# Substitutions in a nanobody against a HigA family antidote protein

The target is an addiction module antidote protein of the HigA family, from Bacteroidota.

Target sequence: MNNLKKSHTFPLIHPGTILKEDVIETRNLTVTSAADYLQISRPMLSNILNGKAAITASMAIRIAAVFGGTASIWVDLQSEYDLRKAEMEFAAHPIEFQSVA

Starting nanobody, numbered sequentially along the chain: DVQLVESGGGLVQAGGSLRVSCAASGRTSILYRMGWFRQAPGKEREFVAAINLDDGSTYYADSVKGRFTISRDSAKNTVYLQMNSLKPEDTAVYYCAAQITENSRRIYQADYYFYWGQGTQVTVSS

Here is the predicted structure of the unmutated complex.
């Protein structure tokens, strides 16, 4: 009996949610004013905050410059999100691969 | 949001023991790792210990190995630092911190801890 799957106990949360709730809202900023500080359009920021667009490396640098912290945290968060999302998609529609390692 | 609150700091004589605690509240399900940093006056903040919240793996600075033990309760919302054989050089403000990324190459670097407590003072008298 196969009784073991790797457990993912951590939720799948888009990094934009963390940026929205834990960085922008905690500073009592509007989306408009945060976009102004980041020097991007409001629609671009809104897409990120609502999980419709990725936090790029360029955006990670802007976030760190404006709000402090380390840019690579945002790159890591986005990479981990993208991989976990892809893992879920492959689990739902499995594809067989031939390894050449 | 996530909040970290330290407790248990105090004054202790050299050779003594002290246990500090850190309670996490709010959106704690996103925390991959919790740990402790310390900062003595005039010095940079330095790593002390960390514990993975998924598998319980622990990590220690060389200066505290064998003397300090990090642990967590079964609810995974509180971590403890048991400090034994305390020395005057252990005197510092001890900060609880948490990581939200899985990347293990960044365990020891304060810049890669996203959430921080306000600290608890530990003073070791000679």
């Amino acid at each position: 009996m196969n009784n073991l799957k790797k457990s993912h106990t951590f939720p799948l949360i888009h990094p934009g949610t963390i940026l929205k709730e834990d960085v922008i809202e905690t500073r009592n900023l509007t989306v408009t004013s945060a976009a102004d500080y980041l020097q991007i359009s409001r629609p671009m920021l809104s897409n990120i905050l609502n999980g419709k667009a990725a936090i790029t490396a360029s955006m990670a640098i802007r976030i760190a410059a404006v709000f402090g912290g380390t840019a690579s945290i945002w790159v890591d968060l986005q990479s981990e999100y993208d991989l976990r999302k892809a893992e879920m998609e492959f689990a739902a529609h499995p594809i067989e691969f031939q390894s050449v390692a | 949001d996530v909040q970290l609150v330290e407790s248990g700091g105090g004054l202790v004589q050299a050779g003594g023991s002290l246990r500090v605690s850190c309670a996490a509240s709010g959106r704690t399900s996103i925390l991959y790792r919790m740990g402790w940093f310390r900062q003595a006056p005039g010095k940079e903040r330095e790593f002390v210990a960390a514990i993975n919240l998924d598998d319980g793996s622990t990590y220690y600075a060389d200066s505290v190995k064998g003397r300090f033990t990090i642990s967590r309760d079964s609810a995974k919302n509180t971590v403890y630092l048991q400090m034994n054989s305390l020395k005057p050089e252990d005197t510092a403000v001890y900060y609880c911190a948490a990581q939200i990324t899985e990347n293990s190459r960044r365990i020891y670097q304060a810049d890669y801890y996203f959430y921080w407590g306000q600290g608890t003072q530990v003073t070791v008298s000679s």

All structures and binding effects described here are predicted by computation, and none has been measured.

## N52S+E102M

With N52S+E102M, predicted binding is stronger than for the starting design. In the binder's CDR3 loop, E102 makes a backbone hydrogen bond with target E80. Methionine keeps that bond and also packs against E80, plausibly helped by the removal of a negative charge beside an acidic residue. Binder position 52, in CDR2, has no stable target contact before or after. The contacts point toward E102M, although neither substitution is tested alone. This variant becomes the incumbent, the best design so far and the base for further substitutions.

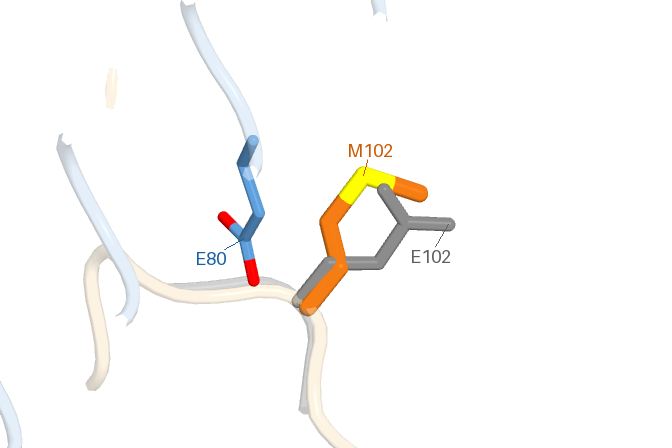
E102M beside target E80, with the old side chain in gray, the new one in orange and the target in blue. These views use one predicted model apiece and draw its polar contacts as dashes; a bond that most other predictions lack is treated as absent in the text.

## D54H

D54H gives a predicted loss against the incumbent. Binder D54, in CDR2, rests against target F10, whereas histidine only grazes T9 and F10. Contacts also shift elsewhere: binder T101 gains a hydrogen bond to target E80, for example, but binder S29 leaves target P11 and binder I100 leaves target I18. A single substitution can thus affect other loops. The incumbent stays.

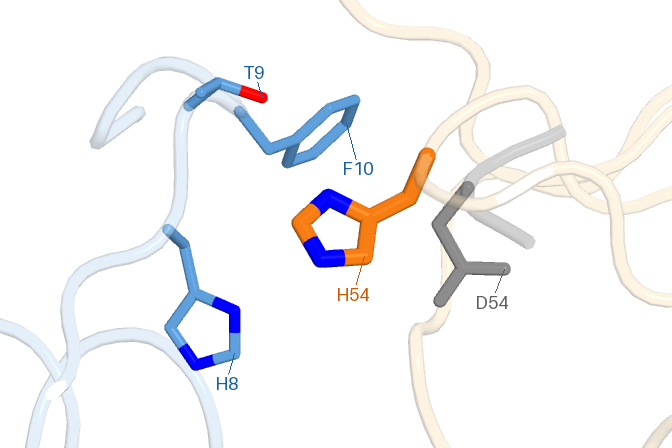
D54H with target H8, T9 and F10.

## R27Y+I100V+Y113I

R27Y+I100V+Y113I is expected to be a much weaker binder and is dropped. It has no reliable modelled pose, so only the old contacts can guide us. Binder R27, in CDR1, forms salt bridges with target E21 and D22, which tyrosine cannot replace. Valine shortens binder I100, which lies against target I18 and L77, while binder Y113 has no stable contact. Lost charge pairing and reduced hydrophobic packing are both plausible causes.

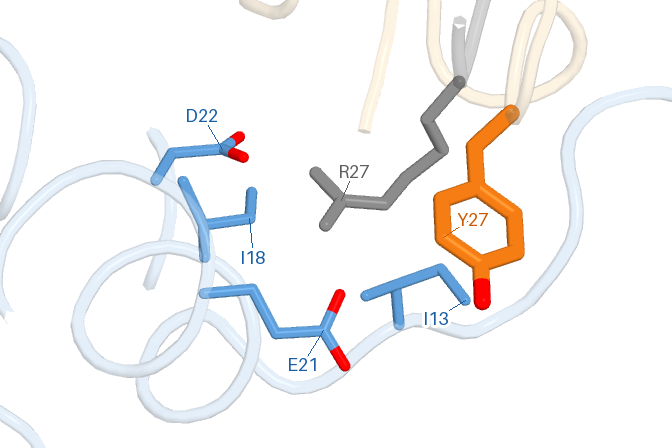
R27Y with target I13, I18, E21 and D22.

## D54E+I100L

Predicted affinity decreases with D54E+I100L. Glutamate at binder position 54 still meets target F10, but leucine at 100 retains only L77 of the target's I18 and L77 pair. Binder I30 also loses I18, and binder T101 comes away from target D76 and L77. Poorer coverage of this hydrophobic patch may explain the loss, though it cannot be assigned to either substitution. Neither is kept.

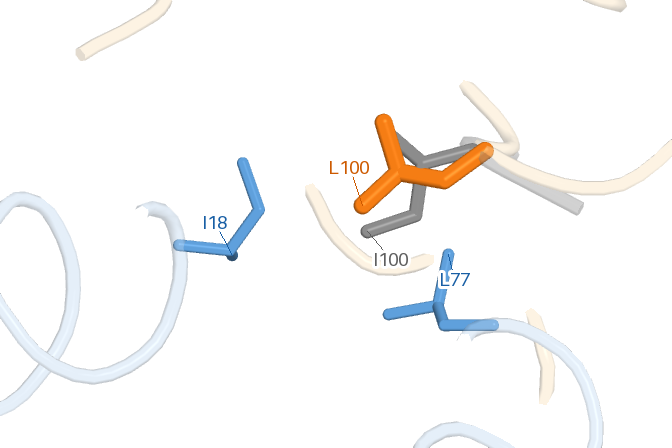
I100L with target I18 and L77.

## Y113K+Y115V

Y113K+Y115V brings a large predicted loss, and the incumbent stands. The variant cannot be placed on the target with confidence. In the incumbent, binder Y115 lies against target D22 and hydrogen bonds to it, and valine has neither the ring nor the hydroxyl. Binder Y113 makes no lasting target contact, but it could help shape CDR3, so the lysine may contribute too.

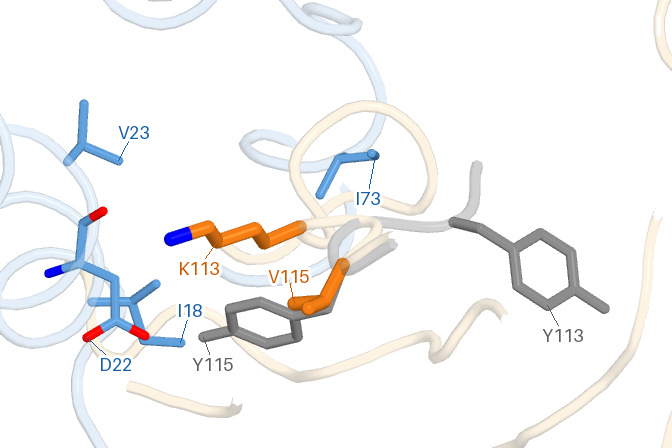
Y115V and Y113K, laid onto the earlier design's pose, with target I18, D22, V23 and I73.

## Y32L+D54N+I100T

For Y32L+D54N+I100T, predicted binding is far weaker, and no dependable pose emerges. Binder Y32 and D54 both contact target F10 in the incumbent, so that ring's partners change together. Threonine at binder position 100 would also put a polar hydroxyl by the nonpolar target I18 and L77, where it would probably be costly to bury. These effects cannot be separated, and the variant is discarded.

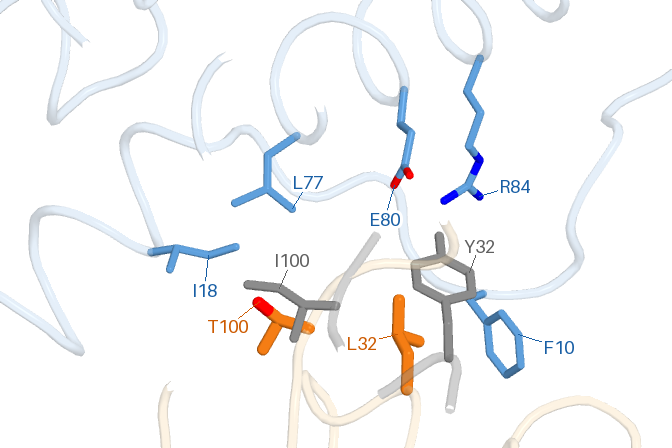
I100T and Y32L with target F10, I18, L77, E80 and R84.

## L53V+D111K+F114I

Predicted affinity falls sharply with L53V+D111K+F114I. Binder F114 spans target I18, I73 and W74, but the smaller isoleucine reaches only I73. Binder K111 merely brushes target T70, where D111 makes a backbone hydrogen bond. Binder V53 packs better against target F10 than leucine does, without making up the difference. A reasonable inference is that the hydrophobic cluster needs the broad phenyl ring. The incumbent is retained.

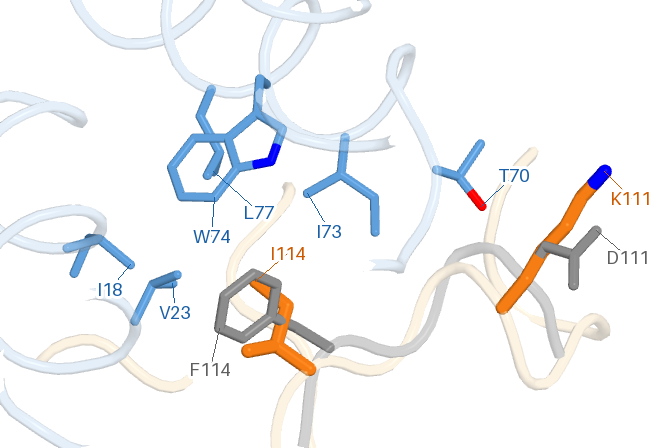
F114I and D111K with target I18, V23, T70, I73, W74 and L77.

## L31D+D54I+F114W

L31D+D54I+F114W is expected to bind much more weakly and is set aside. Without a trustworthy pose, explanations are tentative. Tryptophan may be too large for the space that binder F114 occupies among target I18, I73 and W74. The other substitutions alter the surroundings of target F10, adding a charge at binder position 31 and removing one at 54.

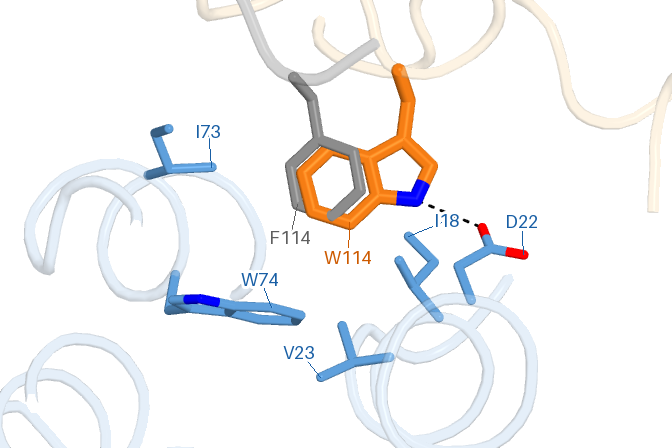
F114W with target I18, D22, V23, I73 and W74.

## I100M

I100M alone produces a large predicted loss. Methionine still touches target I18 and L77, yet binder I30 loses I18 and binder T101 loses its packing on target D76 and L77. Other contacts appear, including a hydrogen bond from T101 to target E80, so the contacts do not fully explain the size of the loss. The longer, more flexible side chain may fit poorly, which suggests that hydrophobicity alone is insufficient here. The incumbent keeps I100.

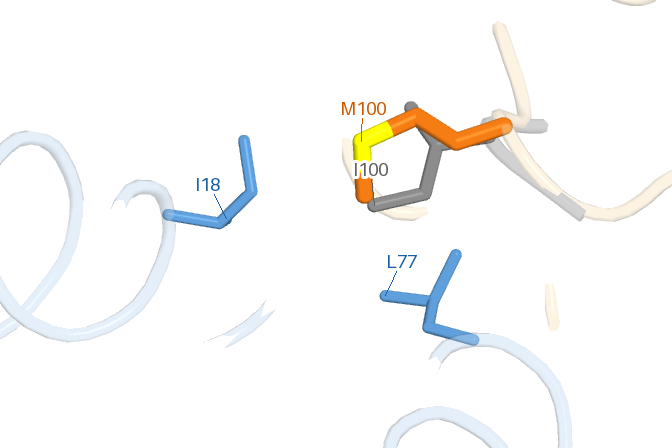
I100M with target I18 and L77.

## D54H+I100L+Y115F

Predicted affinity increases with D54H+I100L+Y115F, and all three substitutions enter the incumbent. Binder H54 sits against target F10, binder L100 covers target I18 and L77, and binder F115 stays against target D22 while giving up the hydrogen bond. Binder R27 adds packing with target E21 and D22, and binder D1 reaches target T26, although binder S29 and T101 lose some packing.

Recall that D54H alone, and I100L alongside D54E, both give predicted losses. Removing the hydroxyl at 115 may let the binder settle differently around D22, but Y115F is never isolated, so the gain belongs to the combination.

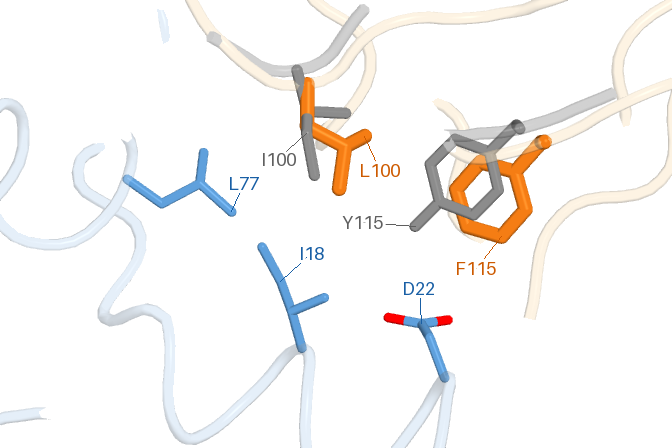
I100L and Y115F with target I18, D22 and L77.

## Y112W

Y112W makes predicted binding much weaker than that of the new incumbent. Binder Y112 lies across target T70, S72 and I73. Tryptophan keeps S72 and I73 but exchanges T70 for D76. That modest shift hardly explains so large a loss, though the bulkier double ring may sit awkwardly at the start of this target helix. The substitution is not kept.

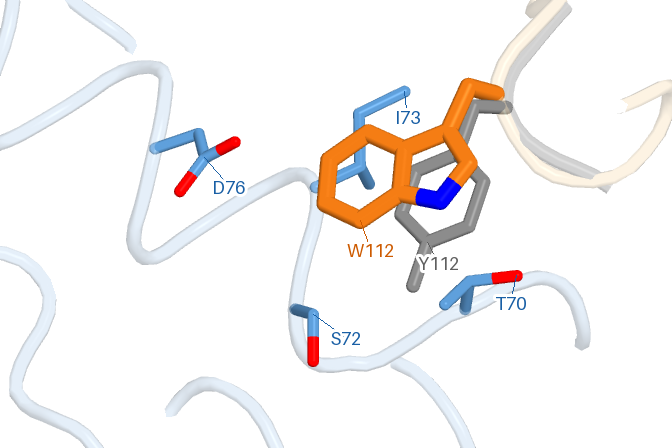
Y112W with target T70, S72, I73 and D76.

## Y32F+H54E+R106N

A large predicted loss follows Y32F+H54E+R106N. Binder R106 forms a salt bridge with target D76, which the short, neutral asparagine scarcely reaches. Binder E54 hydrogen bonds to target T9 in place of histidine's packing on F10, while binder F32 maintains its F10 contact. The variant also makes the binder more negative, which probably suits this acidic site poorly. The incumbent is unchanged.

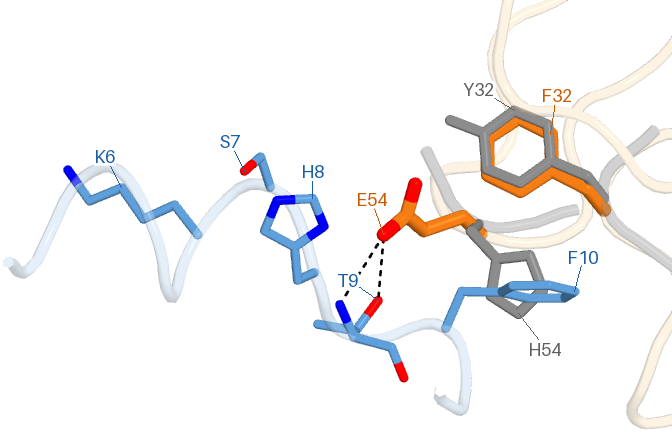
H54E and Y32F with target K6, S7, H8, T9 and F10.

## I30K+N103F

I30K+N103F is expected to be a far weaker binder, and its position on the target is uncertain. Binder I30 makes a hydrophobic contact with target I13, an unpromising place for a charged lysine. Binder N103 makes a backbone hydrogen bond with target E80. Phenylalanine could in principle preserve such a bond, but its bulk might displace the loop. Neither substitution goes forward.

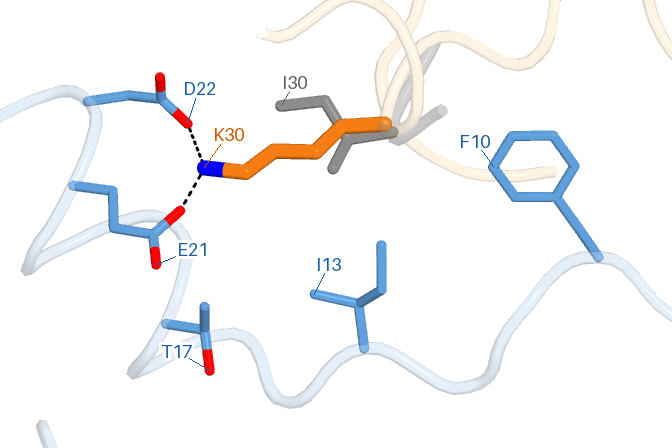
I30K with target F10, I13, T17, E21 and D22.

## S29A+H54F+D111M

Predicted binding is essentially unchanged by S29A+H54F+D111M, so the incumbent remains. Binder position 29 only skims the target as either residue, and binder F54 takes over the contact with target F10. Binder M111 keeps the backbone hydrogen bond with target T70 and adds packing there, while binder Y112 loses its packing on target S72 and I73. These positions may be tolerant, or gains and losses may cancel.

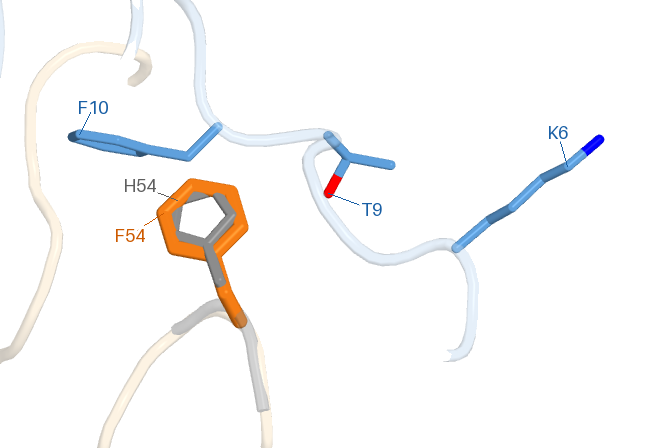
H54F with target K6, T9 and F10.

## R27I+I30M+L100Y

With R27I+I30M+L100Y, predicted affinity drops steeply, and the variant is rejected. No reliable complex is modelled. Isoleucine cannot reproduce binder R27's salt bridges to target E21 and D22, and methionine alters the binder side chain facing target I13. Tyrosine at binder position 100 may crowd target I18 and L77. Any of these could contribute.

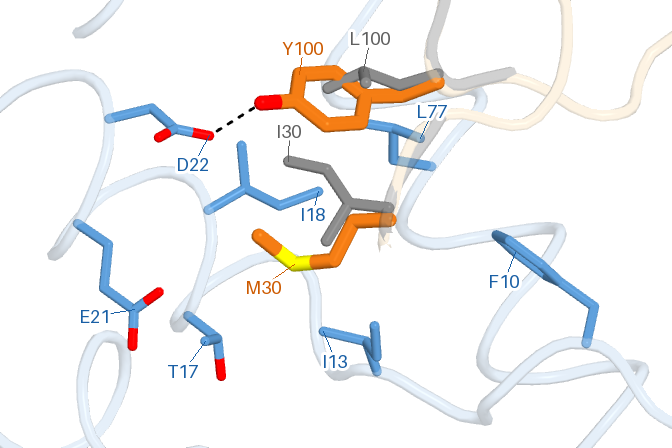
L100Y and I30M with target F10, I13, T17, I18, E21, D22 and L77.

## S29L+L100F+M102N

S29L+L100F+M102N gives much weaker predicted binding, with no convincing pose. An aromatic ring at binder position 100 may again be too bulky. Asparagine is also unlikely to match binder M102, which in the incumbent stretches across target F10, E80 and R84, and leucine enlarges the peripheral binder position 29. The incumbent holds.

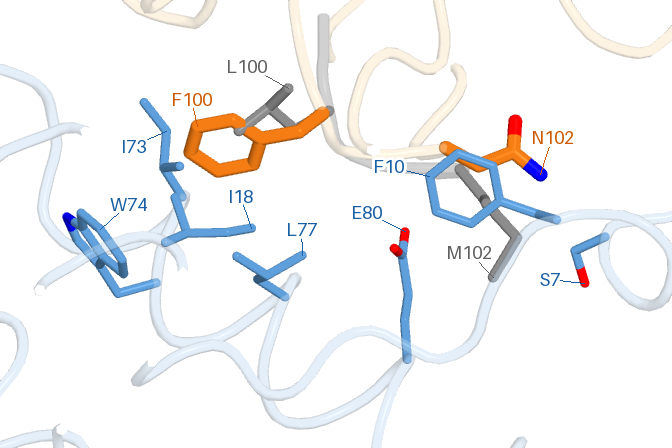
L100F and M102N with target S7, F10, I18, I73, W74, L77 and E80.

## Y112H

Y112H yields a predicted gain and joins the incumbent. Where binder Y112 rests on target T70, S72 and I73, histidine keeps the I73 packing and hydrogen bonds to S72. Since both this substitution and Y112W are tested alone, the comparison is clean. It suggests that a compact ring with a well-placed polar atom suits this spot better than a large aromatic surface.

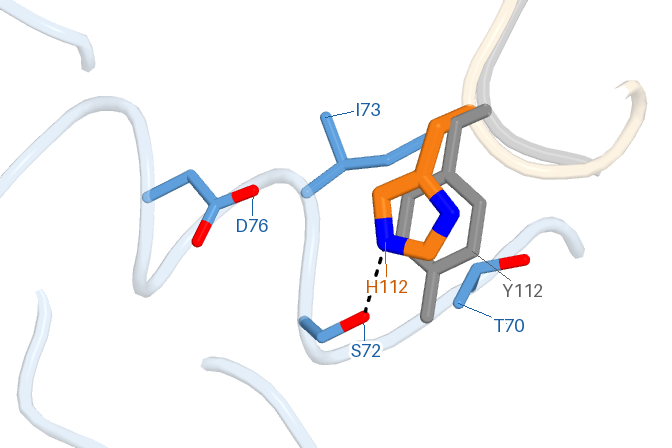
Y112H with target T70, S72, I73 and D76.

## The final design and what the target wants

The best design carries N52S+D54H+I100L+E102M+Y112H+Y115F and is expected to be a much stronger binder than the starting nanobody, with a confidently modelled interface.

Final sequence: DVQLVESGGGLVQAGGSLRVSCAASGRTSILYRMGWFRQAPGKEREFVAAISLHDGSTYYADSVKGRFTISRDSAKNTVYLQMNSLKPEDTAVYYCAAQLTMNSRRIYQADHYFFWGQGTQVTVSS

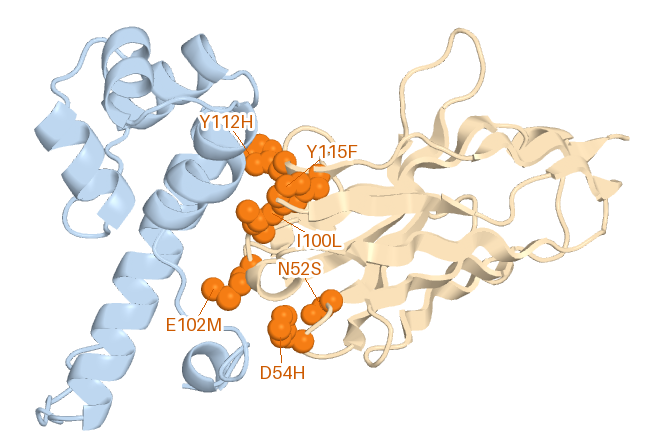
The final complex, with the target in pale blue, the binder in pale orange and side chains that differ from the start as orange spheres.

The predictions favor closely fitted hydrophobic side chains over target I18, I73, W74 and L77: phenylalanine at binder position 114, and leucine or isoleucine at 100, depending on the accompanying residues. Methionine at 100 is disfavored on its own. Smaller, polar or aromatic residues at 100, and isoleucine or tryptophan at 114, appear only in combinations with large predicted losses.

Around that patch, the predictions favor complementing the target's acidic residues. Binder R27 pairs with target E21 and D22, binder R106 pairs with target D76, and binder T101, M102 and N103 hydrogen bond to target E80. The favored binder also has a ring at 115 against target D22, histidine at 112 beside target S72, I30 against target I13, and Y32, H54 and M102 around target F10. The modelled results argue against removing those arginines, placing a charge at 30 or enlarging the ring at 112, with only the last tested in isolation.